# A minibinder against a bacterial DUF4019 protein

The target was a bacterial DUF4019 domain-containing protein. Its binding site combined a largely hydrophobic helical surface, a sheet with an exposed edge, and a proline-containing loop.

Target sequence: MTRRTIGLCILSLFAWMGLATAQGPDKEAAALAAAEEWLGIVDAGLYGQSWNETSGYFRRAVMLDEWEQALQSVRAPLGGVLGRKVRRTVHATSLPGAPDGEYVVIQYEASFEHKKSAIETVTPMRDEDGRWRVGGYYIQ

Starting binder, 64 residues: MRSRGLIFIDEDGVFYANIFFSRERFRELRRRLGDERVREVYRRFAEEFGFDYEAIMRYLYSDE

Structure prediction before any mutation:
Amino acid sequence: MTRRTIGLCILSLFAWMGLATAQGPDKEAAALAAAEEWLGIVDAGLYGQSWNETSGYFRRAVMLDEWEQALQSVRAPLGGVLGRKVRRTVHATSLPGAPDGEYVVIQYEASFEHKKSAIETVTPMRDEDGRWRVGGYYIQ
Amino acid sequence: MRSRGLIFIDEDGVFYANIFFSRERFRELRRRLGDERVREVYRRFAEEFGFDYEAIMRYLYSDE
């Protein structure tokens, strides 16, 4: 029994970060659908509505007005989206700084009127009601 | 106090809005793992997904 000890706790954090785990295809499909629907709301400039469609954890941590102002400042200068395709997906149950749960990190190659090459990262998470909702958005 | 700062924009205008940037969780990990180990966790995470590690560390280590 001994042994497995303390070092294993540290490794388990790293293992979850590094795993491309075989979650069921139903979970990946649901996460992709949630991200696509959510991105459609963002692309339409409906930033308040996009906040309503984030996870409960995200909504408790980020105020609506703060979200609207930040997203306006980032997306408006880009202009309209010209194209977006999935580059990769990574399933995870533990991410640094996040509660343990079910996550799919989705990276897109995207193009906008005023930024021809962008990487968007959208992270759906399984919400408290069992539905997949977005818990992260990163654009570079 | 902004213990829930999940949103930031870095010096280059890159937008971050993620549950990964919770300062409360970061402080908890830092307390348990120490600075060397927690920096390595976030460095590997940043490399995996192409995030700016230094921008994330500046944000998470800043006080509110």

All structures and outcomes described here were computed, and none was measured in an experiment.

The binder's second strand paired with the target's edge strand, with binder F15, A17 and the following loop residue I19 making backbone hydrogen bonds to target I139, Y137 and G135. Binder L6 and I7 lay against the target's helices, while the binder's second helix covered target P96 and part of the sheet. Each variant was made from, and compared with, the best design so far, called the reference. All replacements were in the binder.

## Around the target's proline loop

With F20D and F51H in place, the binder was predicted to bind far worse. Both were loop positions: F20 had rested on target L95, A98 and T123, and F51 on target T121 and Y138. The variant could not be placed reliably. Losing hydrophobic cover at either patch may have mattered, but their effects could not be separated.

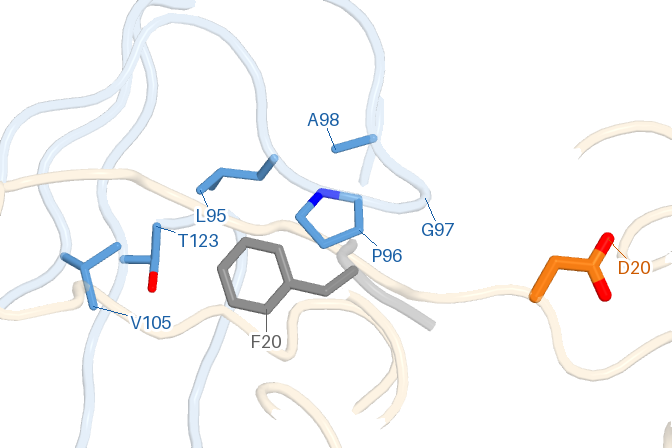
F20D overlaid on the reference pose near target L95, A98 and T123, with the old side chain gray, the new one orange and target residues blue. In every panel, a dashed line is a polar contact in that particular model; the discussion ignores those that don't recur across predictions.

On making S22N, R25H and R44E, predicted affinity decreased. In the first helix, R25 had contacted target G97 and P99 and hydrogen-bonded to the A98 backbone. H25 kept the G97 and P99 contacts but bonded instead to Y57 and the G97 backbone. Loop residue N22 and second-helix E44 only grazed the target, from positions that had made no steady contact. These contacts did not readily explain the decline.

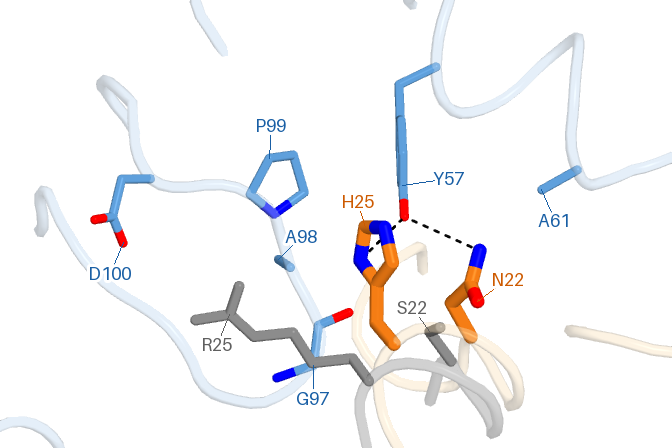
R25H and S22N beside target Y57, A61, G97, A98 and P99.

The G5S, F20E variant was predicted to bind far more strongly, and it became the reference. In the binder's opening loop, S5 supplied a hydrogen bond to target E66 where glycine had made no steady contact. E20 stayed against target L95 and exchanged A98 and T123 for P96. Binder L6 gained target F58, although I9 lost V74 and F15 lost W67. The new bond, a less flexible opening loop or removal of the bulky ring could each have helped.

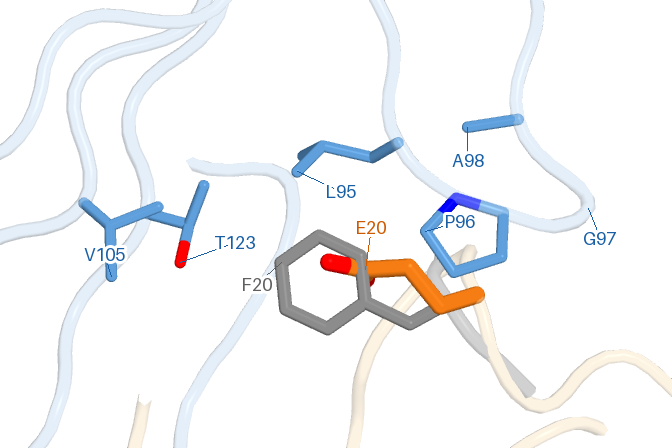
F20E among target L95, P96, A98 and T123.

## The paired strands and the target's helices

The thing to know about L6D with F15L is that the pair weakened the modelled interaction. Loop residue L6 had touched target F58, A61 and V62; aspartate kept only A61, adding a backbone hydrogen bond to it. L15 preserved the strand pairing but lost target A70 and L71. New contacts from binder S5 apparently did not make up for the thinner hydrophobic packing.

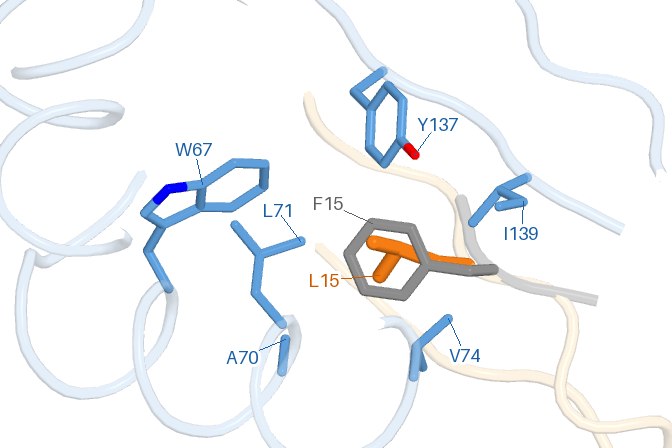
F15L facing target A70, L71, V74, Y137 and I139.

The predicted interaction between the target and the F15L, I19P, S22D variant suffered greatly, and no dependable complex emerged. I19 had nestled among target F58, A98, Y103 and M125 while bonding to the G135 backbone. Proline lacks an amide hydrogen and restricts the backbone, so it may have disrupted that arrangement. The variant also removed the F15 ring and put a charge at loop position 22, leaving the cause shared or uncertain.

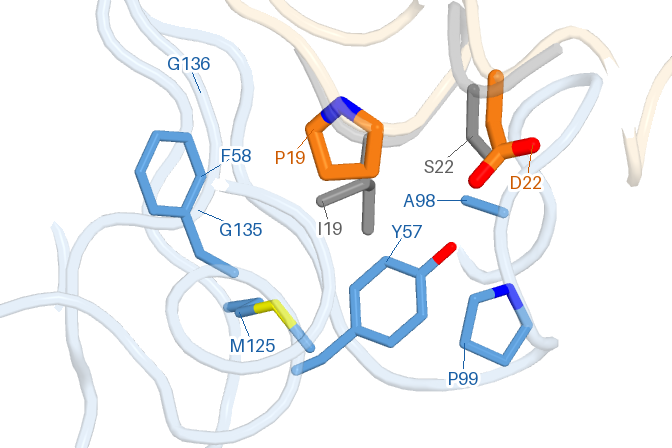
I19P and S22D near target F58, A98, M125 and G135.

With I7V and N18F in place, computed binding was far worse. On the first strand, I7 had reached target V62, E66, W67 and A70, whereas the shorter valine reached only V62 and W67. On the second, N18 had touched just target G136, and F18 added T121, Y137 and Y138. The larger footprint did not rescue the variant, perhaps because the ring fitted awkwardly or because the loss at position 7 outweighed it.

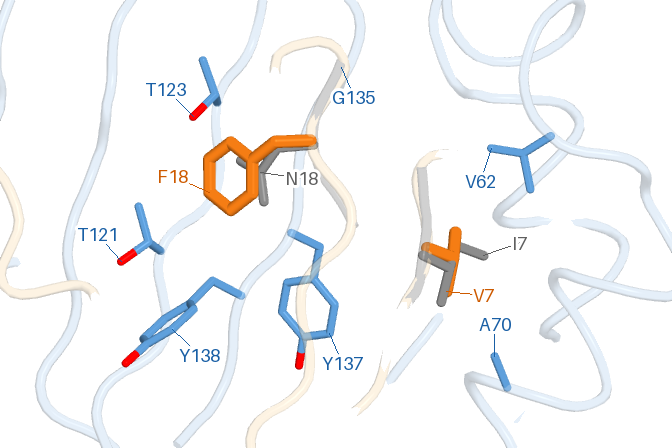
N18F and I7V with target V62, A70, T121, Y137 and Y138.

After V14T and S22D, expected affinity fell sharply. V14, on the second strand, had lain against target Y138 and Q140, while S22 had no steady partner. The variant had no trustworthy bound position, so its contacts could not show whether the new hydroxyl or the new charge was responsible.

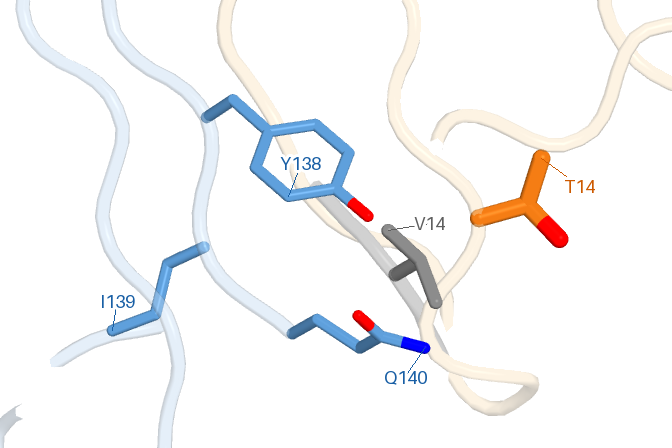
V14T overlaid on the reference pose beside target Y138, I139 and Q140.

The I7N, I19L, L29H variant was predicted to bind far less strongly, and its placement was uncertain. It put a polar amide where I7 had met target V62 and W67, changed the branching of the side chain beside target Y103 and M125, and altered a first-helix leucine that had only brushed target G97. Poorer interface packing and a disturbed binder fold were both plausible.

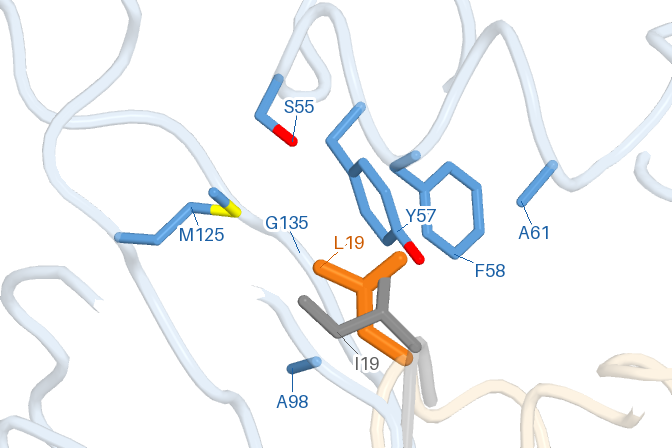
I19L among target Y57, F58, A98, M125 and G135.

The main point about F15Y with R25M is that they greatly weakened the computed interaction. Y15 gained target W67 but lost L71 and I139, including the backbone hydrogen bond. M25 settled against target G97, which arginine had only skimmed in this reference, and binder I19 lost packing against F58 and G135. The added hydroxyl may have suited the hydrophobic pocket poorly and shifted the strand, though it was not tested alone.

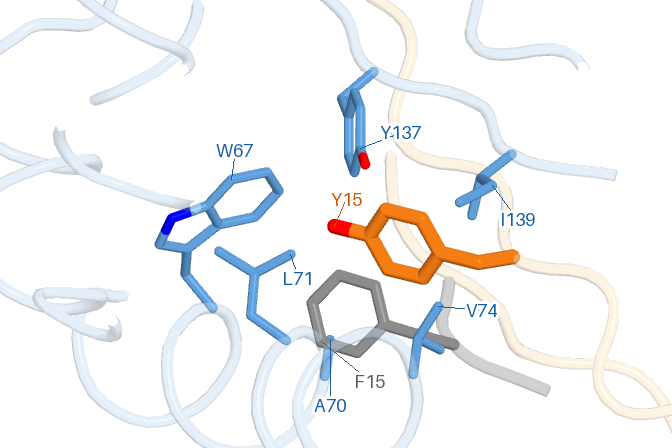
F15Y surrounded by target W67, A70, L71, V74, Y137 and I139.

The modelled interaction between the target and the L6M, A17I variant suffered badly. Locally, little looked amiss: M6 added target Y57, and I17 retained alanine's contacts with F58 and W67 and its bond to Y137. However, binder I7 lost W67, and F15 lost L71 and Y137. Extra bulk may have pushed these neighbours off the target, despite some new contacts elsewhere.

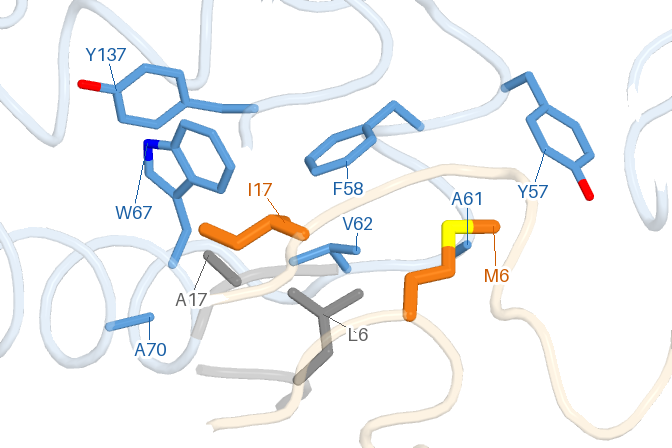
A17I and L6M against target Y57, F58, V62, W67 and Y137.

With F15L and R25L in place, the binder was expected to bind far worse, and no convincing arrangement was found. F15 had bridged the target's helix and edge strand, while R25 had lightly touched the proline loop. A leucine too small for the pocket would fit the earlier F15L results, but losing arginine could also have contributed.

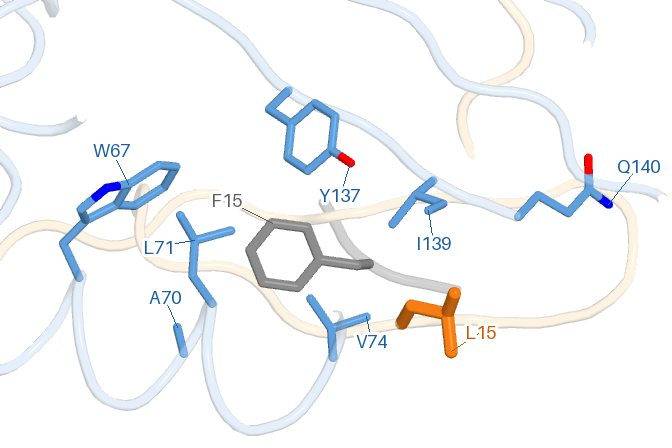
F15L overlaid on the reference pose near target A70, L71, V74, Y137 and I139.

With the introduction of L6N, A17I and N18F, predicted affinity dropped steeply. N6 lost target F58 and scarcely reached A61 and V62. I17 kept alanine's partners, and F18 traded target G136 for T121, Y137 and Y138. Next door, binder I19 lost M125 and its backbone bond to G135, suggesting that the enlarged side chains had pried open that end of the pairing.

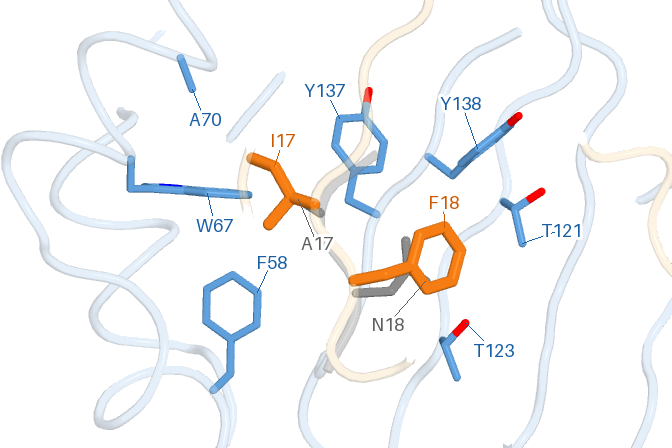
A17I and N18F near target F58, W67, T121, Y137 and Y138.

The R2A, I7N variant bound far less strongly in the prediction. Position 2, in the opening loop, made no steady contact before or after. N7 gave up target V62, E66 and W67 and only grazed A70. Lost hydrophobic packing at position 7 was therefore the likelier cause, and a new backbone bond from binder G50 to target Q140 did not offset it.

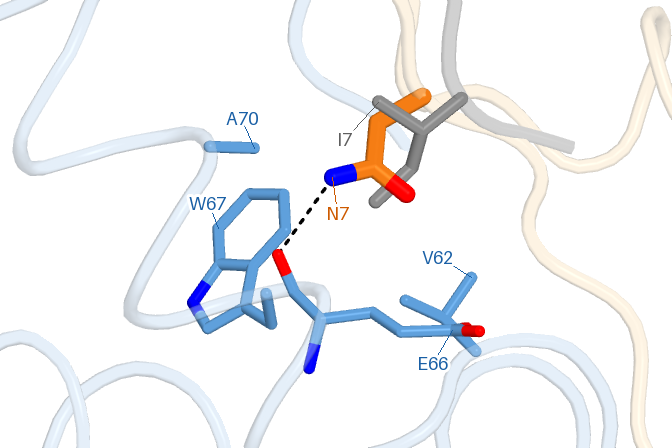
I7N opposite target V62, E66, W67 and A70.

What matters about F15L with R25E is that they severely weakened predicted binding. L15 retained only target V74 and lost the backbone bond to I139, while E25 just brushed G97. Binder L6 and I19 also lost target F58, and I7 lost A70. This broad loosening was consistent with the F15 ring acting as an anchor, although the charge reversal complicated that reading.

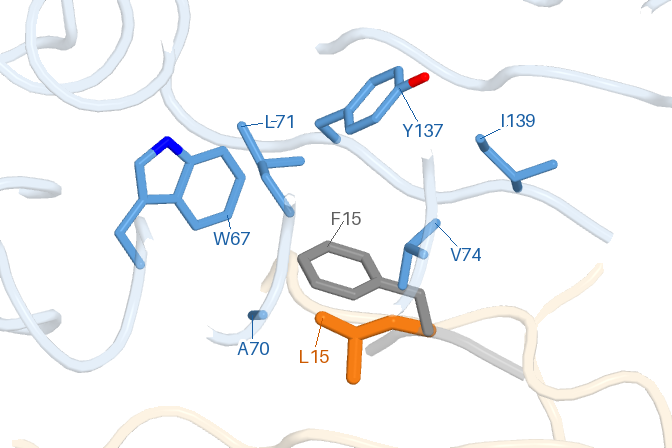
F15L beside target W67, L71, V74, Y137 and I139.

## Across the sheet face and its borders

The predicted interaction between the target and the V14T, E20V, V41I variant benefited, and this design became the reference. Each new residue kept its predecessor's target partners: Y138 and Q140 for T14, L95 and P96 for V20, and P96 for I41 in the second helix. Binder F15 regained W67. Valine and isoleucine may have matched the nonpolar loop better, and threonine generally suits strands, but none could be credited alone. V14T was evidently tolerable here, which pointed to S22D as the likelier problem in their earlier pairing.

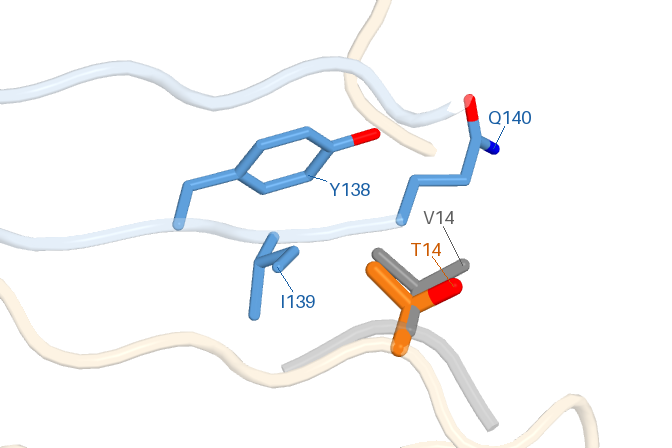
V14T alongside target Y138, I139 and Q140.

With R2Y, I7V and F51V added to this reference, modelled binding was far worse. Position 2 still had no steady partner. V7 again lost target E66 and A70, and V51 kept Y138 but no longer reached T121. Target Y138 also lost binder T14 while gaining N18. Shortening the hydrophobic side chains probably left both patches less well filled.

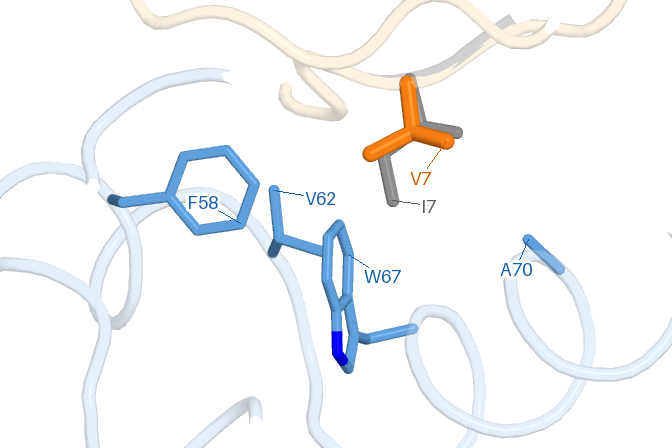
I7V, with the old binder overlaid on the new pose, near target F58, V62, W67 and A70.

Following F15Y, F45D and F49W, computed affinity decreased greatly, and the binder's position could not be established. Besides adding a hydroxyl at position 15, the variant changed the second helix, where F45 had covered target L95 and P96, and F49 had covered V90 and V105. A charge against the nonpolar loop, a larger ring against the sheet or the tyrosine could each have been costly.

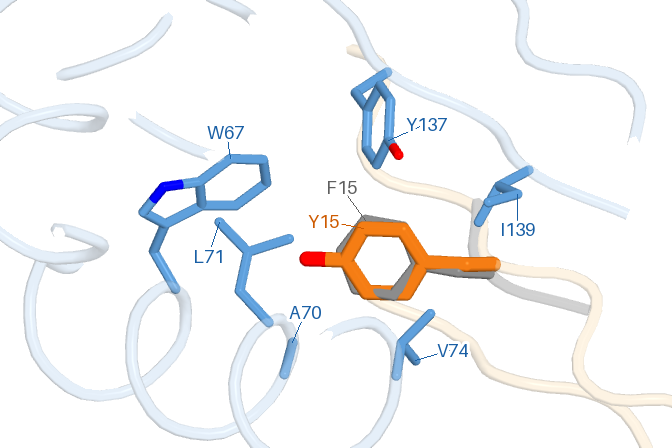
F15Y amid target W67, A70, L71, V74, Y137 and I139.

## The whole interface

The best design carried G5S, V14T, F20V (by way of glutamate) and V41I. It was predicted to bind far better than the start, with a confidently modelled interface.

Final sequence: MRSRSLIFIDEDGTFYANIVFSRERFRELRRRLGDERVREIYRRFAEEFGFDYEAIMRYLYSDE

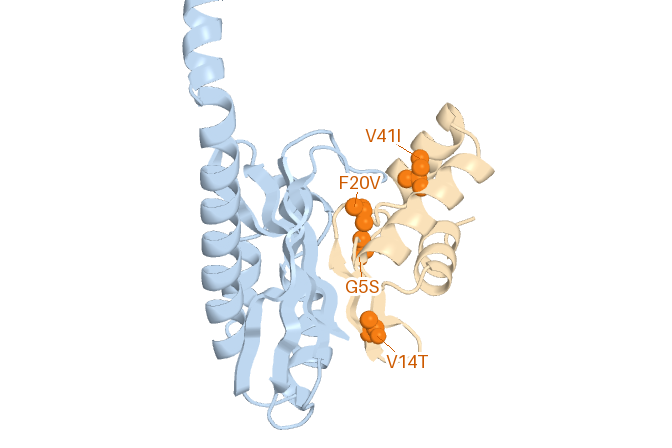
The final complex, with the target pale blue, the binder pale orange and side chains that differ from the start as orange spheres.

The predictions favored a binder whose backbone paired with target G135, Y137 and I139, supported by closely fitted side chains: phenylalanine at binder position 15, a small alanine at 17 and isoleucine at 19. Against the target's helices they favored leucine at 6 and isoleucine at 7, with serine at 5 bonding to target E66. Binder V20, I41, Y42 and F45 gave the target's proline loop a largely nonpolar cover, while F49 and F51 covered the sheet.

Because replacements always came in groups, preferences at single positions remained inferences. The predictions disfavored variants with polar residues at 6 or 7, shorter side chains at 7 or 51, leucine or tyrosine at 15, extra bulk at 17 or 18, proline or leucine at 19, or aspartate at 22. Above all, they favored keeping the strand pairing and its surrounding hydrophobic fit intact over simply adding contacts.